Target (EthD domain-containing protein): MSYVVTVLYPHREGATFDHKYYLDKHMPLVDRHWKPAGLQKWEIVDFDFSADGKAPQFSVAAVLTWKDEESSKAALAGPGGAEIVGDIVKFSSEQPIIIAGRLAATG

Starting nanobody, numbered sequentially along the chain: QVQLQESGGGLVQPGGSLRLSCAASGSISGFFSMGWYRQAPGKQRELVAAIILGFFEYYADSVKGRFTISRDNAKNTVYLQMNSLKPEDTAVYYCTALTFKAGDEYWGQGTQVTVSS

Co-folded model of the target and the binder:
């Protein structure tokens, strides 16, 4: 059963996010380590607005779809995870919030 | 900078138990992961168990059902309870930690576990 890990970068006054580095350097690093380990796809969302008219609580989300929960846990715990997490400082001033769960349905 | 100190290794008979401890020099509540690797002579290091994001537990297939990882945030300590030990569990066990800062990956000096009659 597919497992989804969602990485949310907070939107804060003064926060920075380097989109060019993220797409040109960080995501290829993710591909190199995690695609062979069971990552099936990634999707990046740049949030534009919140329905309440305020700035979105998050600026960027990465939605990572994995083959299964065990593959995601092994990849996050392994040396690829260390390199990928260590790279975050190069593009984000903010520590991400990470949530994960089973893919419950698709339409 | 974080320092990790392992303890609890030793000599134990097959079928016995040991509990490894890893004390961190600072708060562990913000760590991305903490865990244990082991390395037997002539072999590559292998990941044994980890706590990811403070709650996600990973175990290598070779230790599932026998080893349990846990943490105590108040003591900044992670534990590895090793039950039903086998000779093939003989290795140096290293505590590791990864934070969200600047590629921070920390390793302890290791503690020897020997399972032998």
């Amino acid at each position: 059963m597919s497992y989804v890990v969602t990485v949310l970068y907070p939107h804060r006054e003064g926060a920075t996010f380097d989109h060019k580095y993220y797409l040109d350097k960080h995501m290829p690093l993710v591909d190199r380590h995690w695609k062979p380990a069971g990552l099936q796809k990634w999707e990046i969302v740049d949030f534009d607005f919140s329905a309440d008219g305020k700035a979105p609580q998050f600026s960027v989300a990465a939605v990572l779809t994995w083959k299964d929960e065990e593959s995601s846990k092994a990849a996050l715990a392994g040396p690829g995870g260390a390199e990928i997490v260590g790279d975050i400082v190069k593009f984000s001033s903010e520590q991400p919030i990470i949530i994960a769960g089973r893919l419950a349905a698709t339409g | 900078q974080v320092q990790l100190q392992e303890s609890g290794g030793g000599l134990v008979q097959p079928g016995g138990s040991l509990r490894l401890s890893c004390a961190a020099s600072g708060s562990i509540s913000g760590f991305f992961s903490m865990g244990w690797y082991r390395q037997a002579p002539g072999k590559q290091r292998e990941l044994v168990a980890a706590i990811i994001l403070g709650f996600f537990e990973y175990y290598a297939d070779s230790v599932k059902g026998r080893f349990t990882i846990s943490r105590d945030n108040a003591k900044n300590t992670v534990y590895l309870q090793m039950n039903s030990l086998k000779p093939e569990d003989t290795a140096v066990y290293y505590c590791t930690a990864l934070t969200f800062k600047a590629g921070d990956e920390y390793w302890g000096q290791g503690t020897q576990v020997t399972v032998s009659s």

All structures and mutation effects here come from computational prediction, not measurement.

## Mutant 1: L53E+Y58I

With the starting design as parent and baseline, L53E+Y58I sharply lowers predicted affinity for the target. In the parent's CDR2, L53 rests on target I98, and Y58 lies across target K73, A74 and A77. The mutant cannot be placed reliably, so its contacts are unknown. A charge beside a hydrophobic side chain and the loss of a ring could each be costly. Neither mutation is kept.

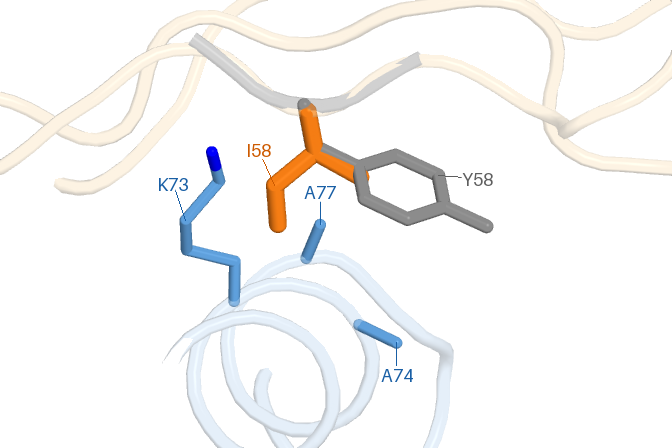
Y58I, with the mutant overlaid on the parent's pose, showing the old side chain in gray, the new one in orange and target K73, A74 and A77 in blue. Throughout, dashed lines are the polar contacts of just the one model drawn; the text goes by what most predictions agree on, which may be fewer bonds.

## Mutant 2: A50I+Y59R

After A50I+Y59R, affinity for the target will probably stay put. Binder position 50 only grazes target A77 as either alanine or isoleucine, while R59 gives up the tyrosine's faint contact with target E70. Framework L47 also loses its contact with target A77. Both CDR2 positions look peripheral, which may explain the tolerance. The parent stays.

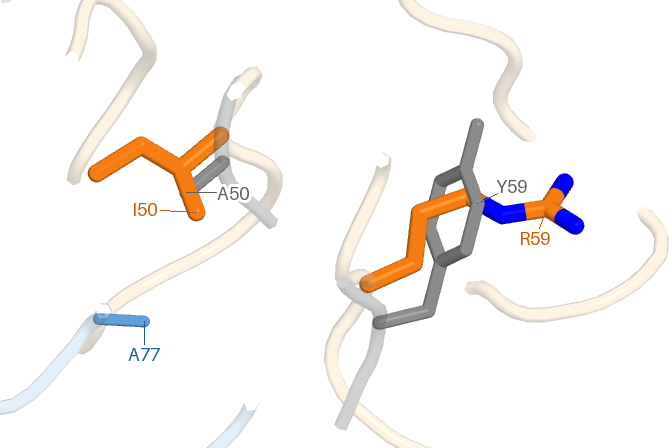
A50I+Y59R, shown with target A77.

## Mutant 3: I52E

With I52E, the binder is predicted to hold the target far less tightly. The parent's I52, in CDR2, sits against K73, L76 and A77 on a target helix, and the mutant has no dependable pose. Despite the nearby lysine, this spot seems to need nonpolar packing, and burying a carboxylate there would cost it its hydration. The mutation is dropped.

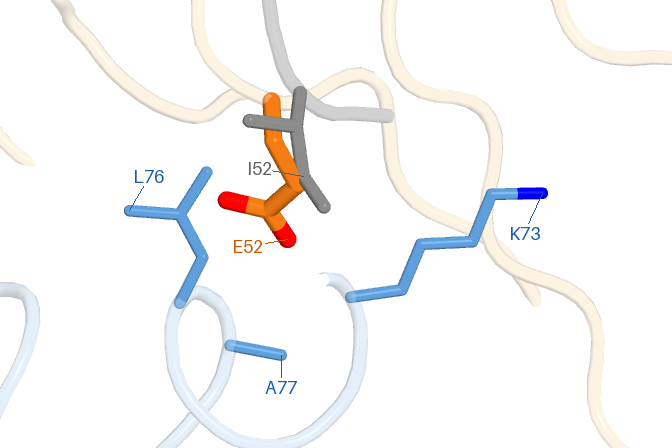
I52E beside target K73, L76 and A77.

## Mutant 4: F56R

In the F56R mutant, predicted recognition of the target is about equal to the parent's. F56, in CDR2, contacts target Y3, K73, L76 and A100. Arginine stays against Y3 and K73, hydrogen-bonds to Y3 and forms a salt bridge with target E69, but leaves L76 and A100. Binder I52 also loses target L76. The polar gains plausibly offset the lost hydrophobic packing, and the parent is retained.

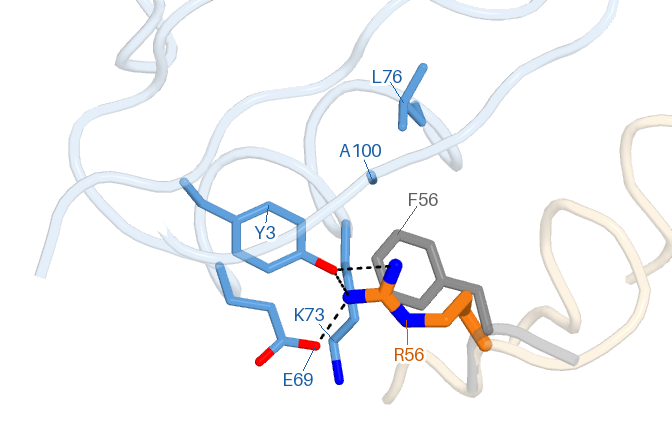
F56R among target Y3, E69, K73, L76 and A100.

## Mutant 5: G30L+Y58F

Relative to the parent, G30L+Y58F lowers computed affinity. G30, in CDR1, just brushes target Q95, while binder Y58 covers target K73, A74 and A77. No trustworthy pose emerges for the mutant. Leucine might crowd the loop or restrict a backbone shape open to glycine, but this pair cannot separate that from the loss of the tyrosine hydroxyl. Both are discarded.

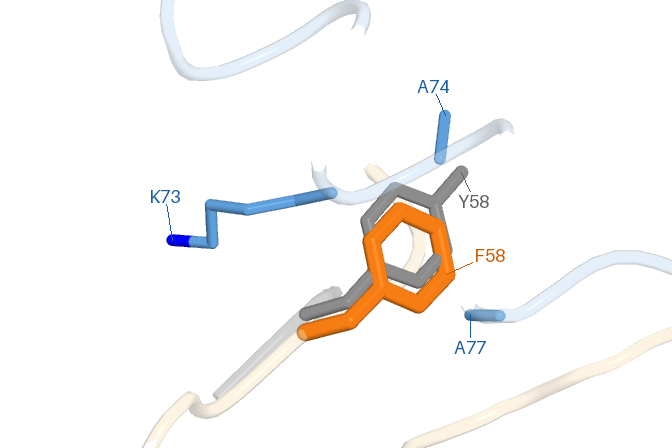
Y58F next to target K73, A74 and A77.

## Mutant 6: F56W+E57T

With F56W+E57T in place, affinity for the target is expected to increase. W56 keeps the old ring's contacts with target Y3, K73 and L76, and trades target A100 for packing and a hydrogen bond with target E69. Binder position 57 makes a backbone hydrogen bond to target K73 before and after. Elsewhere, binder I52 loses target L76 and binder Y58 loses target A77.

Tryptophan offers both a broad aromatic face and an NH donor, a plausible match for this mixed surface. Removing the charge at 57 may also matter, so the credit belongs to the pair. This mutant becomes the parent.

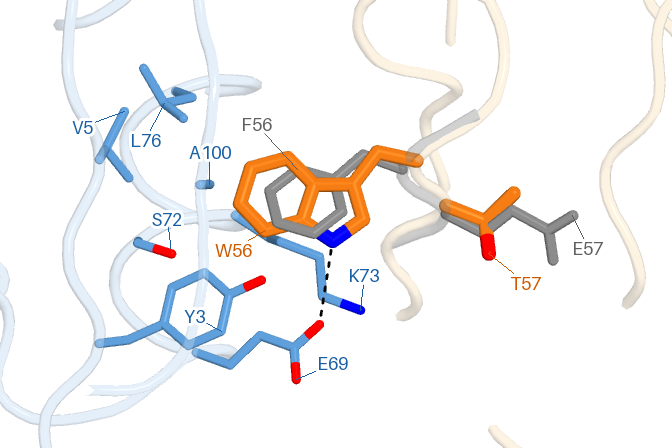
F56W+E57T with surrounding target residues, including Y3, E69, K73, L76 and A100.

## Mutant 7: W56F+G103R

With W56F+G103R, the modelled binder appears to grip the target less tightly. F56 contacts target Y3 and A100, giving up tryptophan's packing on E69, K73 and L76 and its hydrogen bond. Binder I52 and Y58 regain target L76 and A77, respectively. In CDR3, G103 skims target G86, whereas R103 presses against the like-charged target K90. The smaller ring, charge repulsion or both could be responsible. The parent stays.

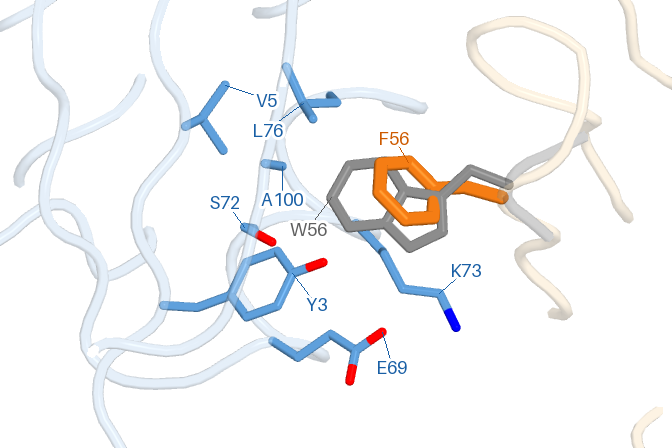
W56F with nearby target residues, including Y3, E69, K73, L76 and A100.

## Mutant 8: F32E+Y58F

In the F32E+Y58F mutant, predicted recognition is far poorer than in the parent. F32, in CDR1, occupies a hydrophobic patch of target L76, V85 and I98, and binder Y58 leans on target K73 and A74. The mutant's placement is too uncertain to read contacts from. Glutamate in that greasy patch is the likelier culprit on chemical grounds, though it is not tested alone. Neither mutation carries forward.

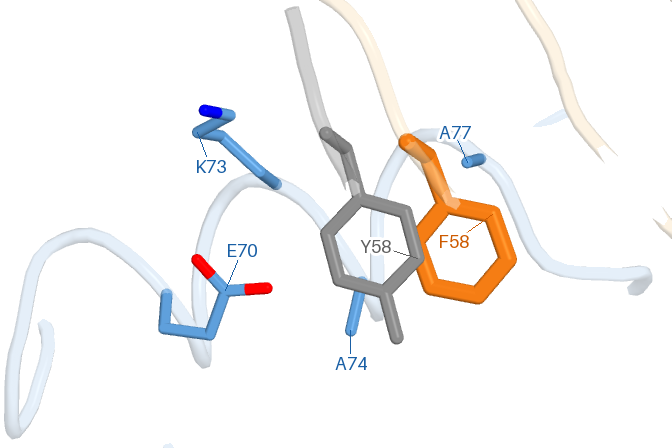
Y58F near target E70, K73, A74 and A77.

## Mutant 9: I52V+Y59H

Against the parent baseline, I52V+Y59H lowers predicted affinity. The shorter V52 keeps target A77 but exchanges target K73 for L76. H59 lacks the tyrosine's marginal contact with target E70. Valine may fill the space against the helix less well, but these modest contact changes do not clearly explain the result. The pair is dropped.

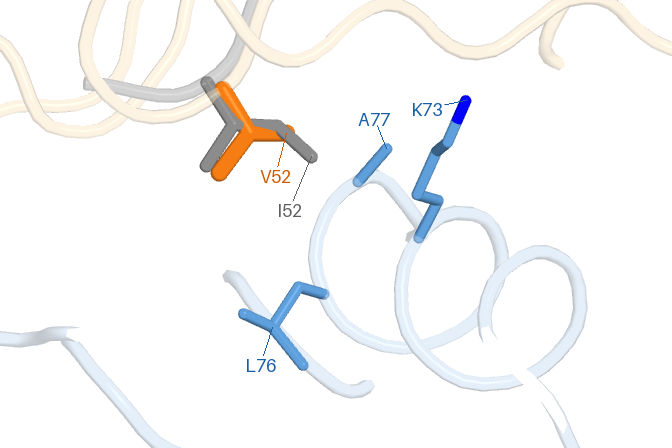
I52V beside target K73, L76 and A77.

## Mutant 10: A102S

After A102S, affinity is expected to stay about where it is. A102, in CDR3, makes only glancing contact with target G86 and V89, and serine makes none that persists. A small side chain at the rim apparently has little to lose. The parent keeps alanine.

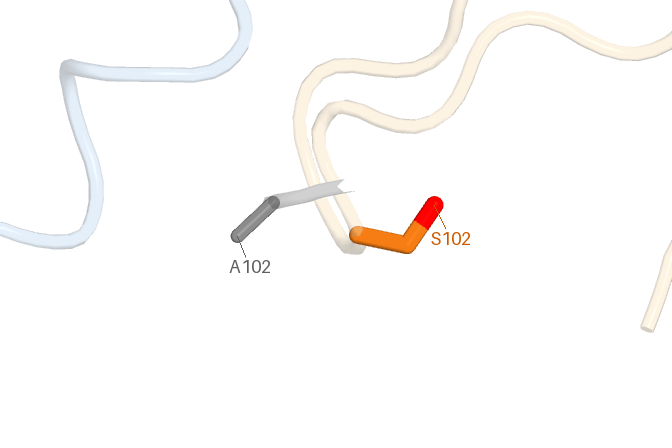
A102S, with the parent binder overlaid on the mutant's pose and no target residue close enough to draw.

## Mutant 11: Y58F

With Y58F alone, the binder is predicted to bind about as tightly as before. Phenylalanine lies against target K73 and A74 just as tyrosine does, so the hydroxyl looks dispensable. This points to F32E as the problem in mutant 8 and, less directly because the parent differs, to G30L in mutant 5. Y58 is retained.

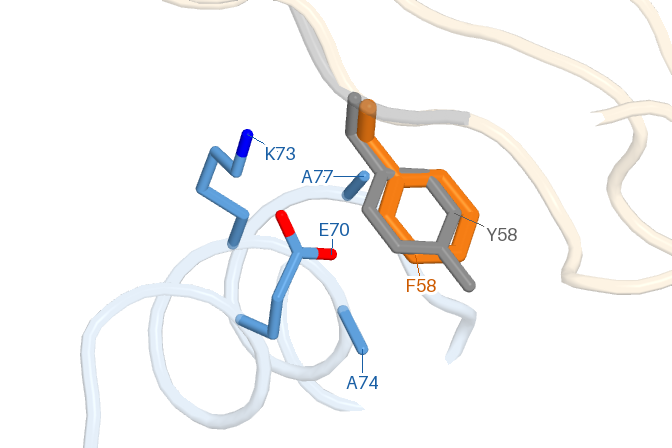
Y58F alongside target E70, K73, A74 and A77.

## Mutant 12: L98I

In the L98I mutant, computed recognition of the target improves over the parent. The binder's L98, in CDR3, contacts target A82 and V85. Isoleucine keeps these and also reaches target A77 and G81. The two side chains are isomers, so the gain probably comes from shape: branching nearer the backbone seems to fit the surface formed by these small helix residues. This mutant is the new parent.

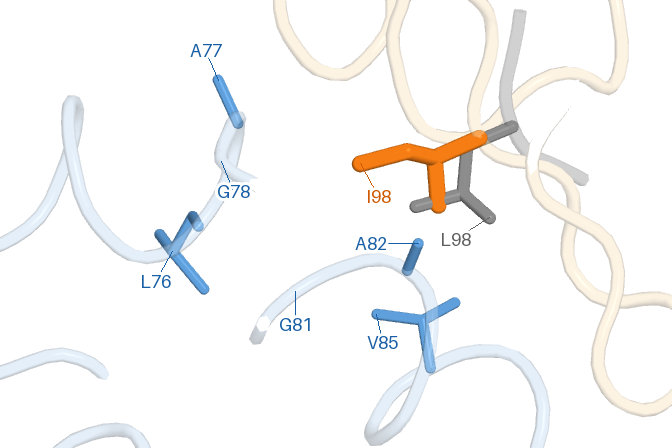
Binder L98I among target L76, A77, G78, G81, A82 and V85.

## Mutant 13: Y58V

Compared with the parent, Y58V lowers modelled affinity. Valine keeps target K73 but touches A77 in place of A74, and the binder shifts. Binder F32, L47 and I52 lose target I98, A77 and K73, respectively. In exchange, binder G30 gains a backbone hydrogen bond to target Q95, F32 meets target G81 and L53 meets target L76. Since phenylalanine is tolerated at 58, an aromatic ring probably helps set the pose. The mutation is discarded.

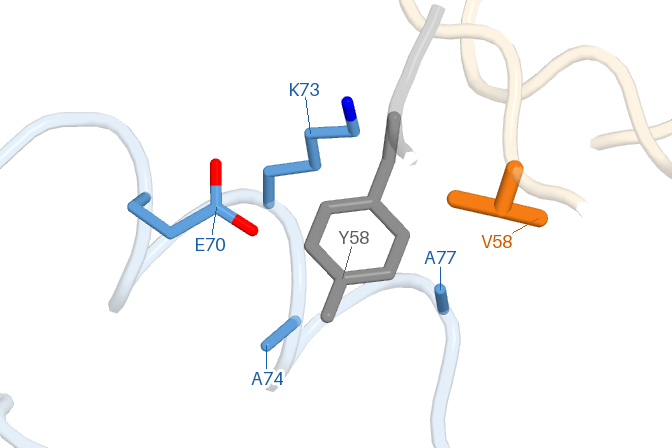
Y58V near target E70, K73, A74 and A77.

## Mutant 14: F32W+I52V

Given F32W+I52V, affinity is predicted to fall steeply. W32 keeps phenylalanine's contacts with target L76, V85 and I98 and adds a hydrogen bond to the L76 backbone. V52 again holds target A77 and swaps K73 for L76. The contacts do not account for so large a loss. Tryptophan may be too bulky here, but I52V also appears in the unfavorable mutant 9 and may share the blame. The parent stays.

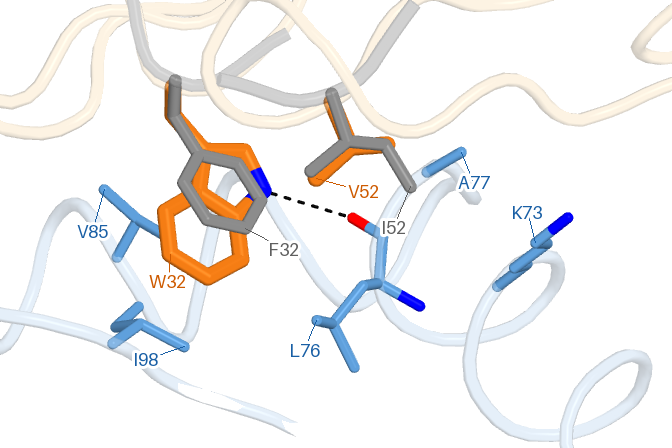
F32W+I52V with target K73, L76, A77, V85 and I98.

## Mutant 15: E105I

With E105I, the modelled binder appears to bind the target more tightly. In CDR3, E105 rests against target A82, whereas isoleucine settles on target P79. Binder G103 also gains a backbone-to-backbone hydrogen bond with target E83. A nonpolar side chain suits the proline ring and may seat the loop so that this bond can form. The mutant becomes the parent.

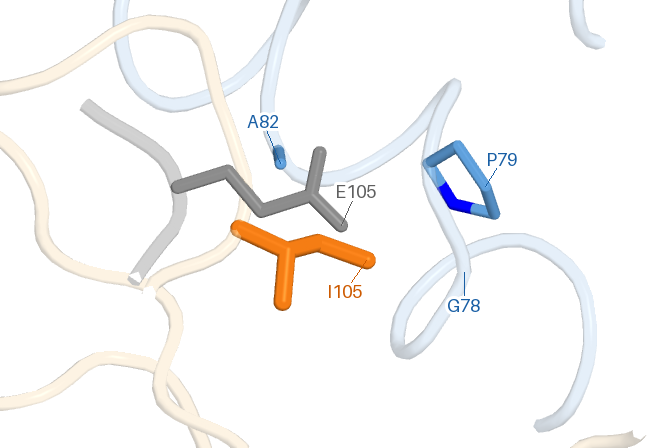
E105I beside target G78, P79 and A82.

## Mutant 16: I98L

In the binder's I98L mutant, predicted recognition is far poorer than in the parent. Leucine retains target A82 and V85 but loses A77. The backbone bond between binder G103 and target E83 disappears, although binder I105 picks up target A82. Together with mutant 12, this suggests that isoleucine's reach to A77 matters, and that its shape may also support the rest of CDR3. The reversion is dropped.

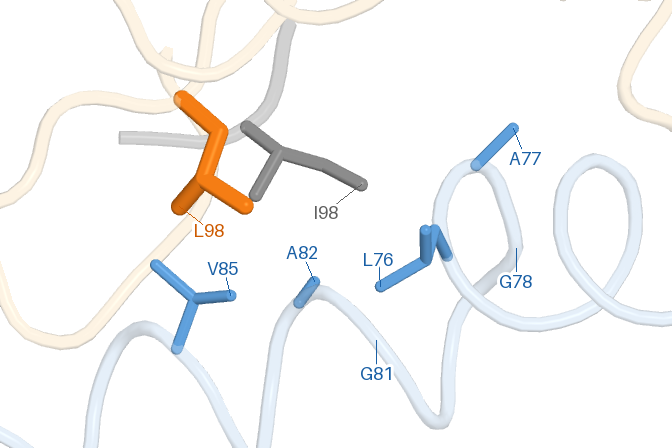
Binder I98L among target L76, A77, G78, G81, A82 and V85.

## What the target wants

The best design is mutant 15, which carries F56W+E57T+L98I+E105I. Its interface is modelled with confidence, and its predicted binding is far better than that of the starting design.

Final sequence: QVQLQESGGGLVQPGGSLRLSCAASGSISGFFSMGWYRQAPGKQRELVAAIILGFWTYYADSVKGRFTISRDNAKNTVYLQMNSLKPEDTAVYYCTAITFKAGDIYWGQGTQVTVSS

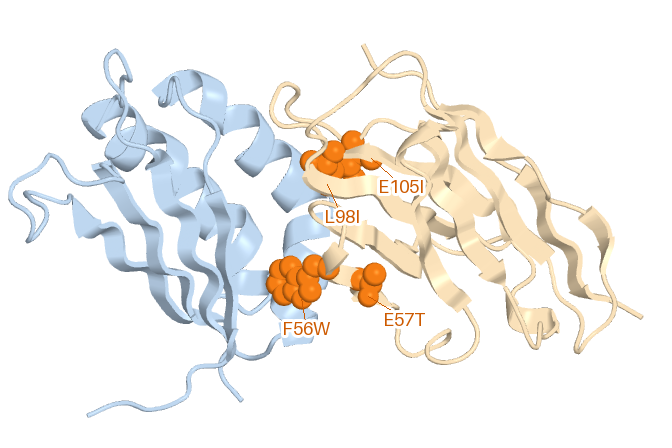
The whole final complex, with the target in pale blue, the binder in pale orange and the side chains that differ from the start as orange spheres.

The predictions favor a closely fitted, mostly hydrophobic interface. Binder F32 covers target L76, V85 and I98, binder L53 also meets target I98, and binder F100, never varied, lies on target V85, I88, Q95 and P96.

Along the target helix bearing K73, they favor isoleucine at binder position 52 and an aromatic ring, tyrosine or phenylalanine, at 58. Position 56 accepts large side chains of differing chemistry and does best as tryptophan paired with T57, combining packing with a hydrogen bond to target E69. The framework adds L47 against target A77 and a salt bridge from K64 to target E70.

In CDR3, the favored residues are isoleucine at 98, against target A77, A82 and V85, and isoleucine at 105, against target P79, with the G103 backbone bonded to target E83. The changes at peripheral positions 50, 59 and 102 bring no predicted gain.

The predictions argue most directly against glutamate at binder position 52, valine at 58 and leucine at 98. From paired mutations, they also disfavor glutamate at 32 and, less certainly, leucine at 30, tryptophan at 32, valine at 52, glutamate at 53 and a positive charge at 103 beside target K90.